Q: What is the target?

A: Exosporium protein C from Paenibacillus, possibly a single domain of it.

Q: Here is the target sequence: MAQTLVEFGRSFQTNLDNGVIIPINATAKLILEFGINVPQATNFVELTTTVGWQVTNVFATPPDQPKLFLQVLMDGIVVGSAEQESISNDEEEPLEMTTTFQSILTNVSVGFHVLQVFASNPEDIQGDITLTGPINITGKVYTPV

And here is the starting binder, a helical miniprotein of 85 residues: SYKNLRPIVDAFVEEYRDELPEDFIDKVYDLVDEFEAALDAGEDAEEAARKFLRELKKEVIKAGNEVAKELFRELLFFYYEVKRQ

Here is the predicted structure of the unmutated complex.
Amino acid sequence: MAQTLVEFGRSFQTNLDNGVIIPINATAKLILEFGINVPQATNFVELTTTVGWQVTNVFATPPDQPKLFLQVLMDGIVVGSAEQESISNDEEEPLEMTTTFQSILTNVSVGFHVLQVFASNPEDIQGDITLTGPINITGKVYTPV
Amino acid sequence: SYKNLRPIVDAFVEEYRDELPEDFIDKVYDLVDEFEAALDAGEDAEEAARKFLRELKKEVIKAGNEVAKELFRELLFFYYEVKRQ
């Protein structure tokens, strides 16, 4: 018996590389928001988040690099996260990177939920991060069998 | 201690003054004064140092000067050395 997709939600700013210019700093910024319905407590939710970004003004020595920190919140509660350090150095052109990650949620209460993605650069003194695209999220709700 | 920030700036400027724009040097010392005032006011030292570095980064970018970038790198290294303690 195949898994059945019973609900779909999504949000995006752009699907294109270089489709937006969104500077971020150490303060978390809301970048995606959508609602999804969970019809049954036995459902599970698959979230897929994609954020394209670049780094500039990296003063590389010796310590930490700028980091993209992503959090996914459901109804104000963190349900997913990812962190990626820049690989740029201060002698190069801006480097573009794309971060994609999934979050698998179980035991989600029945009803509507608000999903939000926040982005920050906790090490913003190390360099500048700009979100440039793609920026999107999908949410899929499945029956377990 | 983050209180040792001014001596680092003083030593760097003494060595490299001729390679730095005078208005950049003036702005750096304005930032050092603001940092020290924040410490005197009892603000959190790590947060005050982060604010100093954020503002210094902006001034270094405006200056477009390789020696100014070296000052920033030295102070960034200092920040993380103190933080690890």

Where is the site?

A: Mostly on target loops, one running from N57 to D64 and another from P122 to G127, with D128 on the adjoining strand. All structures and outcomes here are computed predictions, with no binding measurements behind them.

Q: The first mutant changes the binder's K to Q at position 69 and K to R at position 83. Is the predicted effect on affinity positive, negative or null?

A: Negative. On helix 4, K69 rests against target F59, while K83 has no lasting contact. The mutant cannot be placed reliably, so the cause is unclear. The starting design remains the current lead.

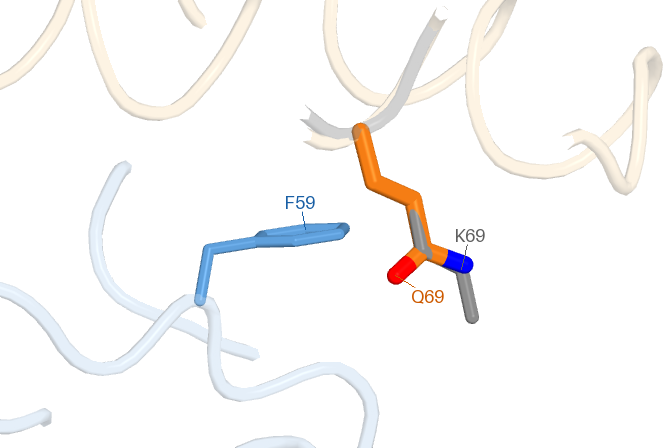
K to Q at position 69, overlaid on the earlier pose near target F59, with the old side chain gray, the new orange and the target blue. Throughout, dashed lines are the polar contacts of just the one model drawn; the discussion ignores those that don't recur across predictions.

Q: Does replacing I with H at position 61 and F with Y at position 77 cost any binding?

A: Yes, predicted binding is lost. I61 on helix 3 touches target N57 and F59, and F77 on helix 4 touches target P62. More polar side chains may suit these contacts poorly, though the mutant's position is uncertain.

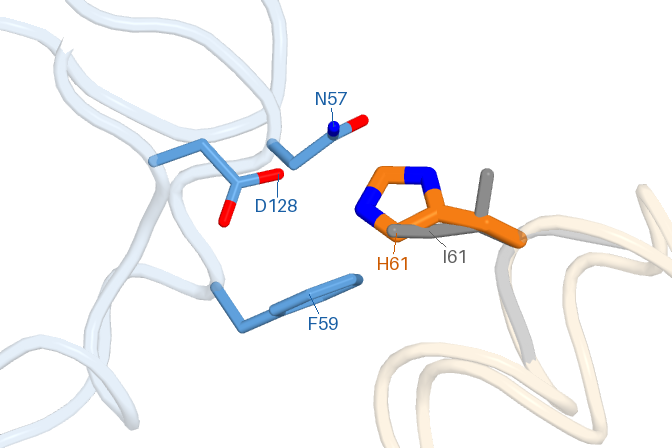
I to H at position 61, overlaid on the earlier pose near target N57, F59 and D128.

Q: Tighter or looser after K to I at position 57 and R to I at position 73?

A: Looser in the prediction, with no dependable placement. Binder K57 lies against target F59, hydrogen-bonds to the D124 backbone and forms a salt bridge with D128. Isoleucine cannot make those polar links, a plausible cause, but R73, which grazes F59, changes too.

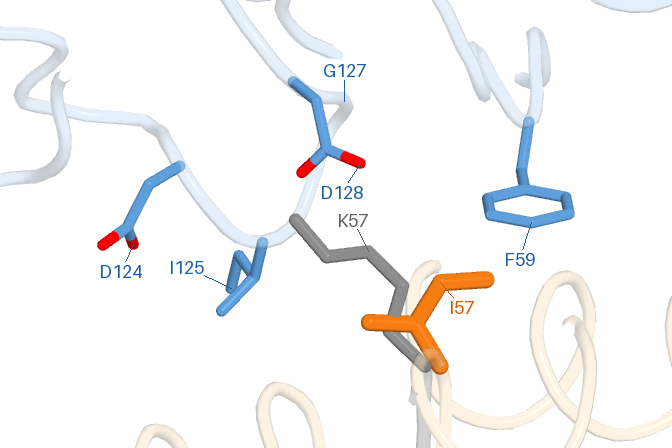
K to I at position 57, overlaid on the earlier pose near target F59, D124 and D128.

Q: Do K to R at position 57, V to I at position 60 and F to K at position 72 improve complementarity?

A: No, modelled binding worsens, and the new contacts are unresolved. F72 sits against target F59, which V60 only brushes. Putting a charge into that hydrophobic contact may be the problem.

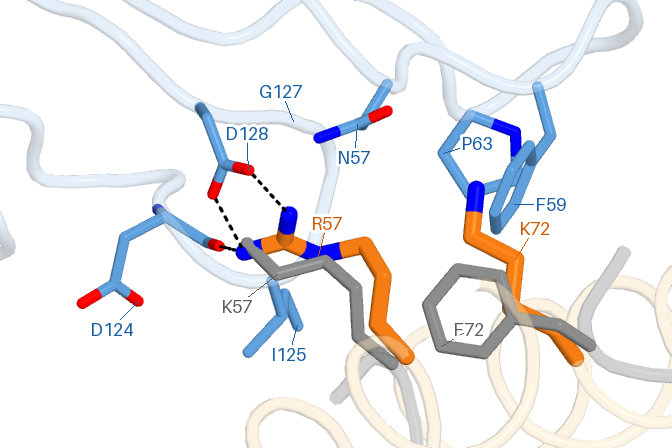
K to R at position 57 and F to K at position 72, near target F59, I125 and D128.

Q: Is K to R at position 57 with F to I at position 72 a gain or a loss?

A: A predicted gain, making this the current lead. R57 keeps target F59 and D128, trades the D124 backbone bond for one to target N57, and reaches I125 and G127. I72 maintains a nonpolar contact with F59, which binder L76 now joins. Either replacement could be responsible.

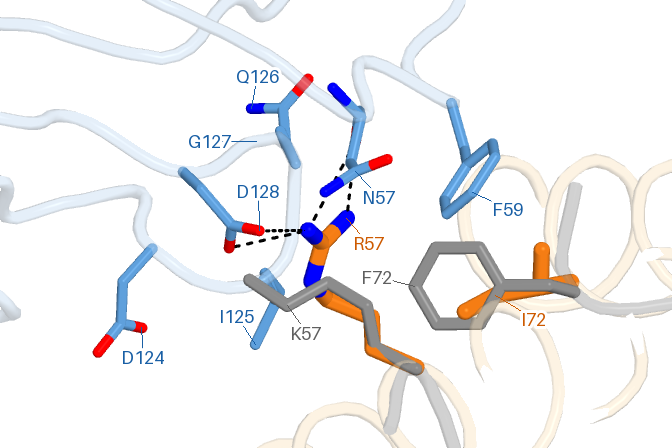
K to R at position 57 and F to I at position 72, near target N57, F59 and D128.

Q: Is R back to K at position 57, with Y to N at position 80, tolerated?

A: Yes, and predicted affinity even improves, so both carry forward. K57 resumes its original contacts. On helix 4, the smaller N80 gives up target I125 and E123 but keeps a hydrogen bond to Q126 and adds one to D64. Binder V60 loses target F59. These mixed changes do not clearly explain the gain.

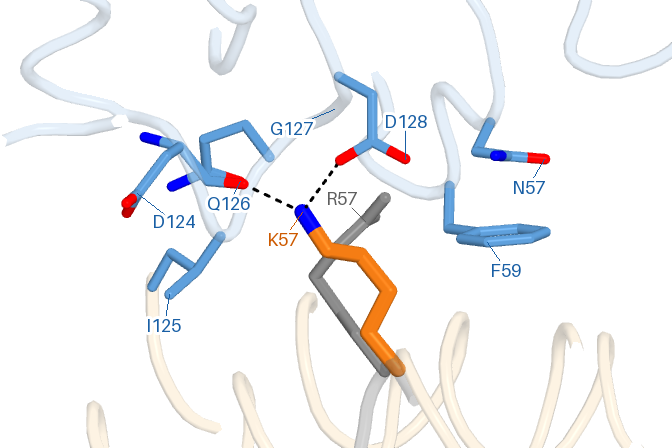
R to K at position 57, near target F59, D124 and D128.

Q: Is the effect of R to Y at position 50 and K to R at position 57 positive, negative or null?

A: Positive, as computed, and this becomes the current lead. On helix 3, Y50 exchanges a salt bridge with target D124 for hydrogen bonds to its side chain and backbone, keeping P122 and I125. R57 regains the target N57 backbone, and L76 reaches target Q126. Together they seem to fit the loops more closely.

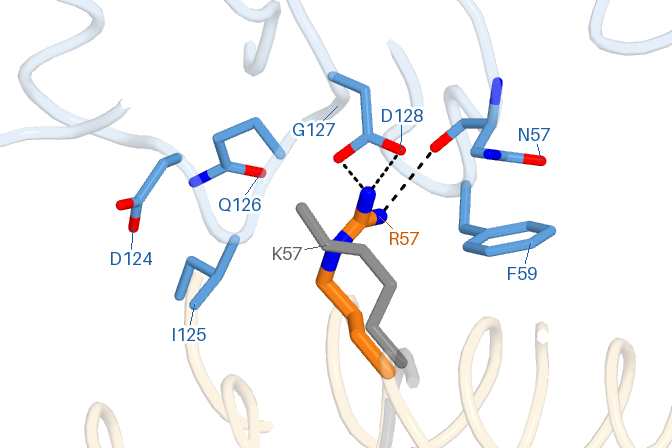
K to R at position 57, near target N57, I125, G127 and D128.

Q: Do R to K at position 73 and K to R at position 83 cost anything?

A: No, predicted binding holds, and the current lead stays. K73 keeps target F59 but loses a salt bridge to E91, while R83 keeps one to target E123 and adds D64. The changes may offset each other, or both matter little.

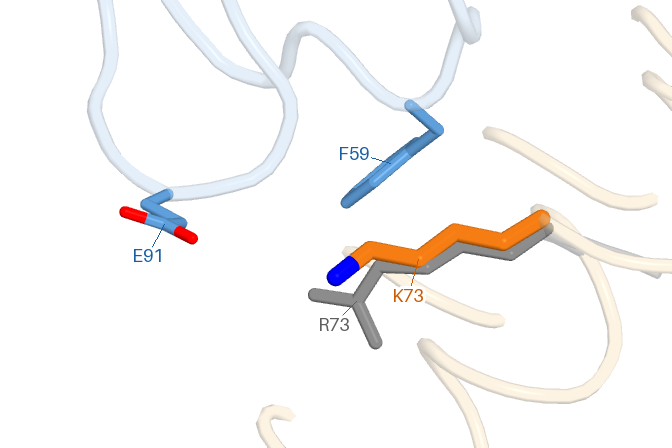
R to K at position 73, near target F59 and E91.

Q: Tighter or looser after L to V at position 39 and K to R at position 83?

A: Neither, really, in the prediction, so they are not kept. Position 39 on helix 2 makes no persistent target contact. R83 again adds target D64, while binder R73 loses its bridge to target E91 and binder E66 no longer sits near that like charge.

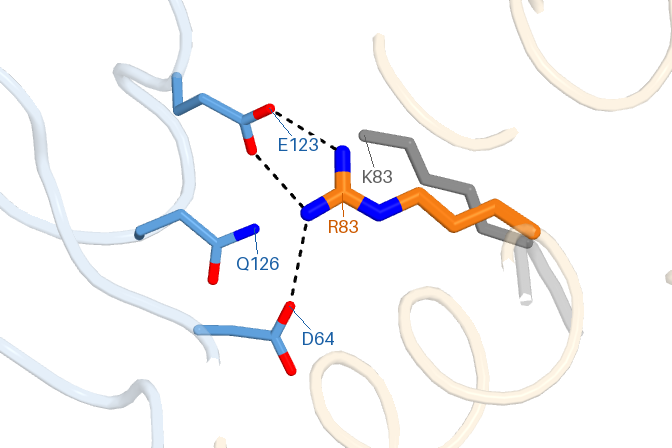
K to R at position 83, near target D64, E123 and Q126.

Q: Do L to I at position 76 and R to L at position 84 improve the fit?

A: No, modelled binding worsens sharply. L76 spans target F59, A60, I125 and Q126, whereas isoleucine, branching nearer the backbone, reaches only I125. L84 loses arginine's contact with target P63 and salt bridge to D64. Binder N80 and K83 also lose polar links, so helix 4 appears less well seated.

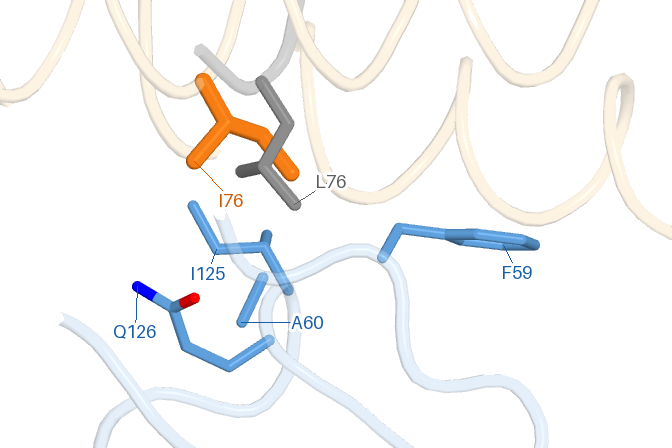
L to I at position 76, near target F59, A60, I125 and Q126.

Q: Is R to Y at position 73 with Y to V at position 79 a gain or a loss?

A: A large predicted loss, with no trustworthy binding arrangement. Tyrosine cannot reproduce R73's salt bridge to target E91, and valine may be too short to cover target I125 as Y79 does.

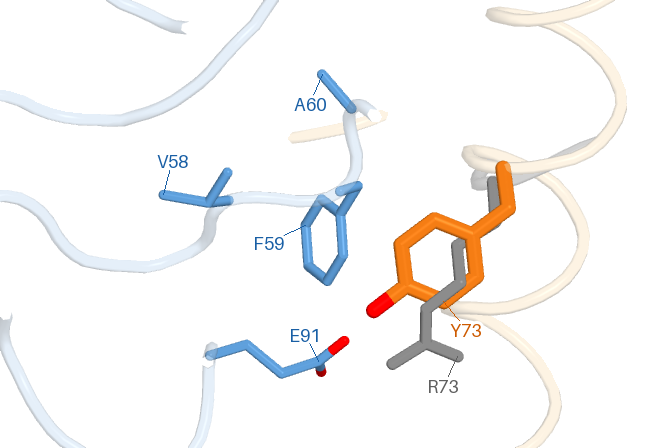
R to Y at position 73, overlaid on the earlier pose near target F59 and E91.

Q: Are E to D at position 14, R to K at position 73 and K to R at position 83 tolerated?

A: Yes, with predicted affinity about unchanged, so the current lead stands. Position 14 on helix 1 does not engage the target. As before, K73 drops target E91 and R83 picks up target D64.

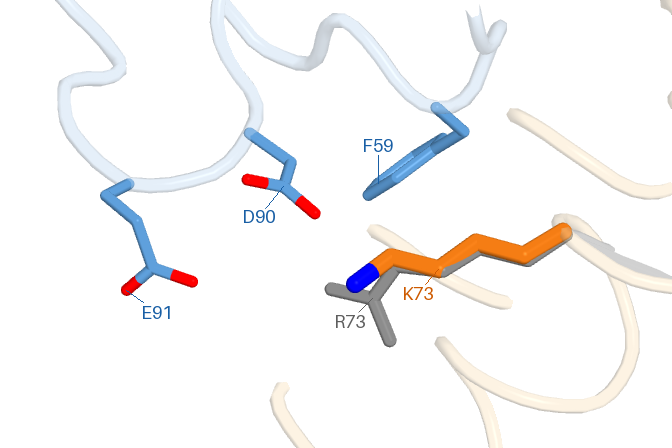
R to K at position 73, near target F59, D90 and E91.

Q: Positive, negative or null for Y to M at position 50 and I to S at position 72?

A: Strongly negative in the prediction, leaving the placement uncertain. Methionine lacks Y50's hydroxyl for bonding to target P122 and D124, and small, polar serine probably covers target F59 poorly. Either could contribute.

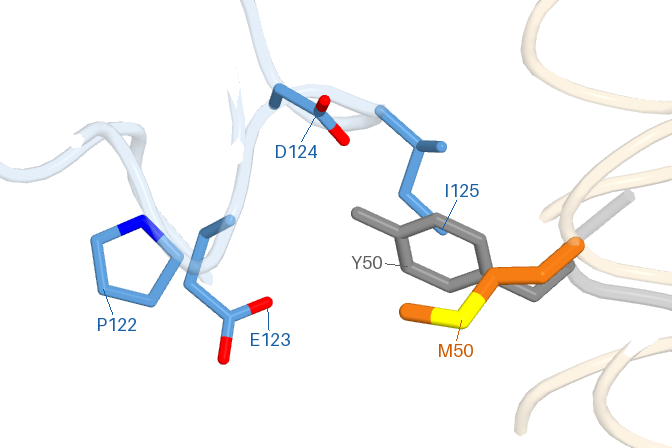
Y to M at position 50, near target P122, D124 and I125.

Q: Do K to E at position 69 and I to V at position 72 cost any binding?

A: Yes, much predicted binding is lost. Both original residues touch target F59, and K69 also pairs with target E91. Glutamate may repel E91 and valine may leave a gap, but there is no reliable structure to check.

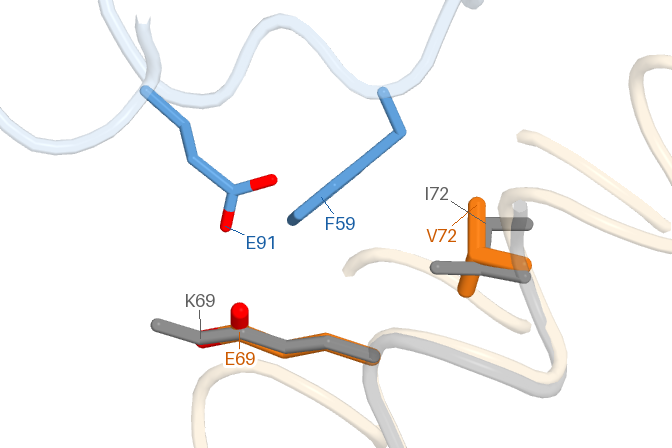
K to E at position 69 and I to V at position 72, overlaid on the earlier pose near target F59 and E91.

Q: Tighter or looser after L to V at position 39, N to Y at position 80 and K to R at position 83?

A: Tighter, as modelled, and all three enter the current lead. Y80 lies across target D64, I125 and Q126, keeping asparagine's hydrogen bond to Q126 and adding E123, where R83 retains a salt bridge. Binder Y50 gains the target I125 backbone, and R57 and I61 regain target F59, though R73 loses E91 and L76 loses Q126. The other two replacements were neutral together, which points to tyrosine in this background.

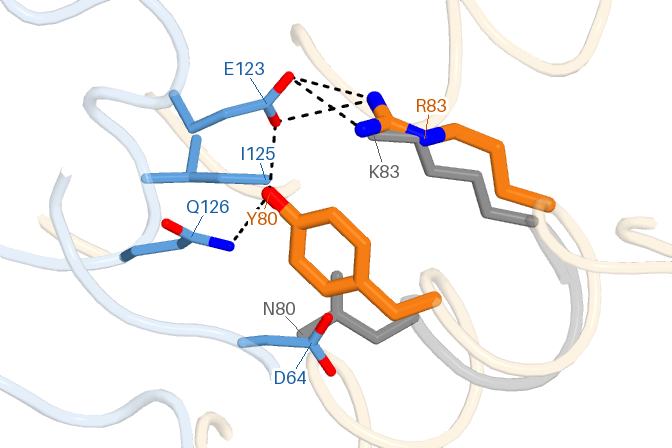
N to Y at position 80 and K to R at position 83, near target D64, E123, I125 and Q126.

Q: Do R to K at position 54 and R to L at position 73 improve complementarity?

A: No, predicted binding is far worse. K54 on helix 3 keeps the salt bridge to target D124 and adds I125, L73 still touches target F59, and L76 loses target A60. Such modest changes do not explain the drop.

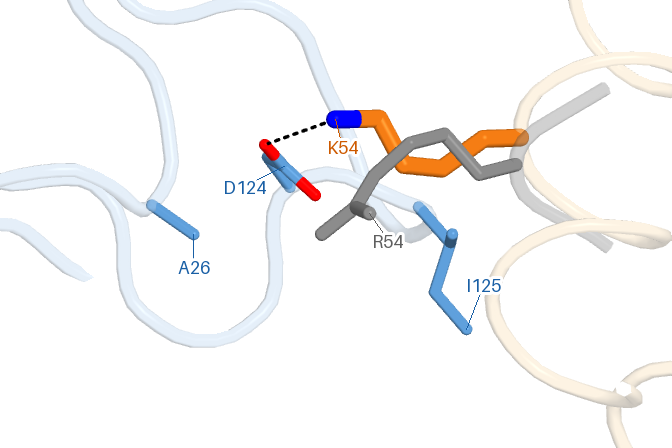
R to K at position 54, near target A26, D124 and I125.

Q: Which design is best overall?

A: The one carrying V39, Y50, R57, I72 and R83, with Y80 restored. It is predicted to bind far better than the start, with a confidently modelled interface.

Its sequence is: SYKNLRPIVDAFVEEYRDELPEDFIDKVYDLVDEFEAAVDAGEDAEEAAYKFLRELRKEVIKAGNEVAKELIRELLFFYYEVRRQ

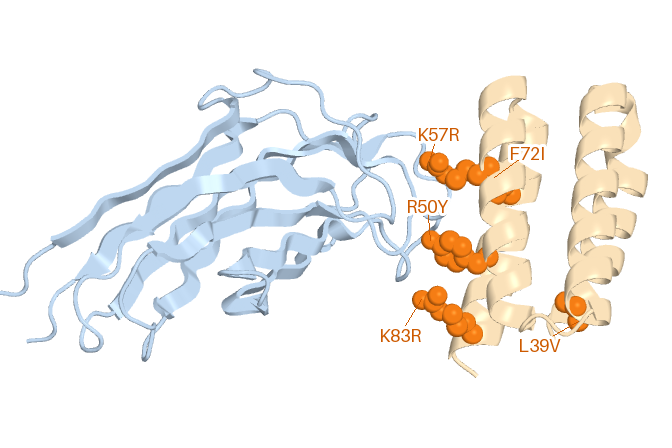
The whole complex, with the target pale blue, the binder pale orange and side chains that differ from the start as orange spheres.

Q: What does this target want from a binder?

A: The predictions favor hydrophobic cover for target F59 and I125 from helices 3 and 4. Binder V60, I61 and I72 meet F59, L53 and Y79 meet I125, and L76 spans both.

Around that core, they favor tyrosines at 50 and 80, combining ring contact with hydrogen bonds, and positive side chains facing the target's acids: R54 to D124, R57 to D128, R or K at 83 to E123, and R84 to D64. Lysine at 57 also appears in an improved design.

They disfavor losing the positive charge at 57, 69, 73 or 84, small or polar residues at 72, isoleucine at 76 and valine at 79. Those replacements all come with others, so each warning is an inference.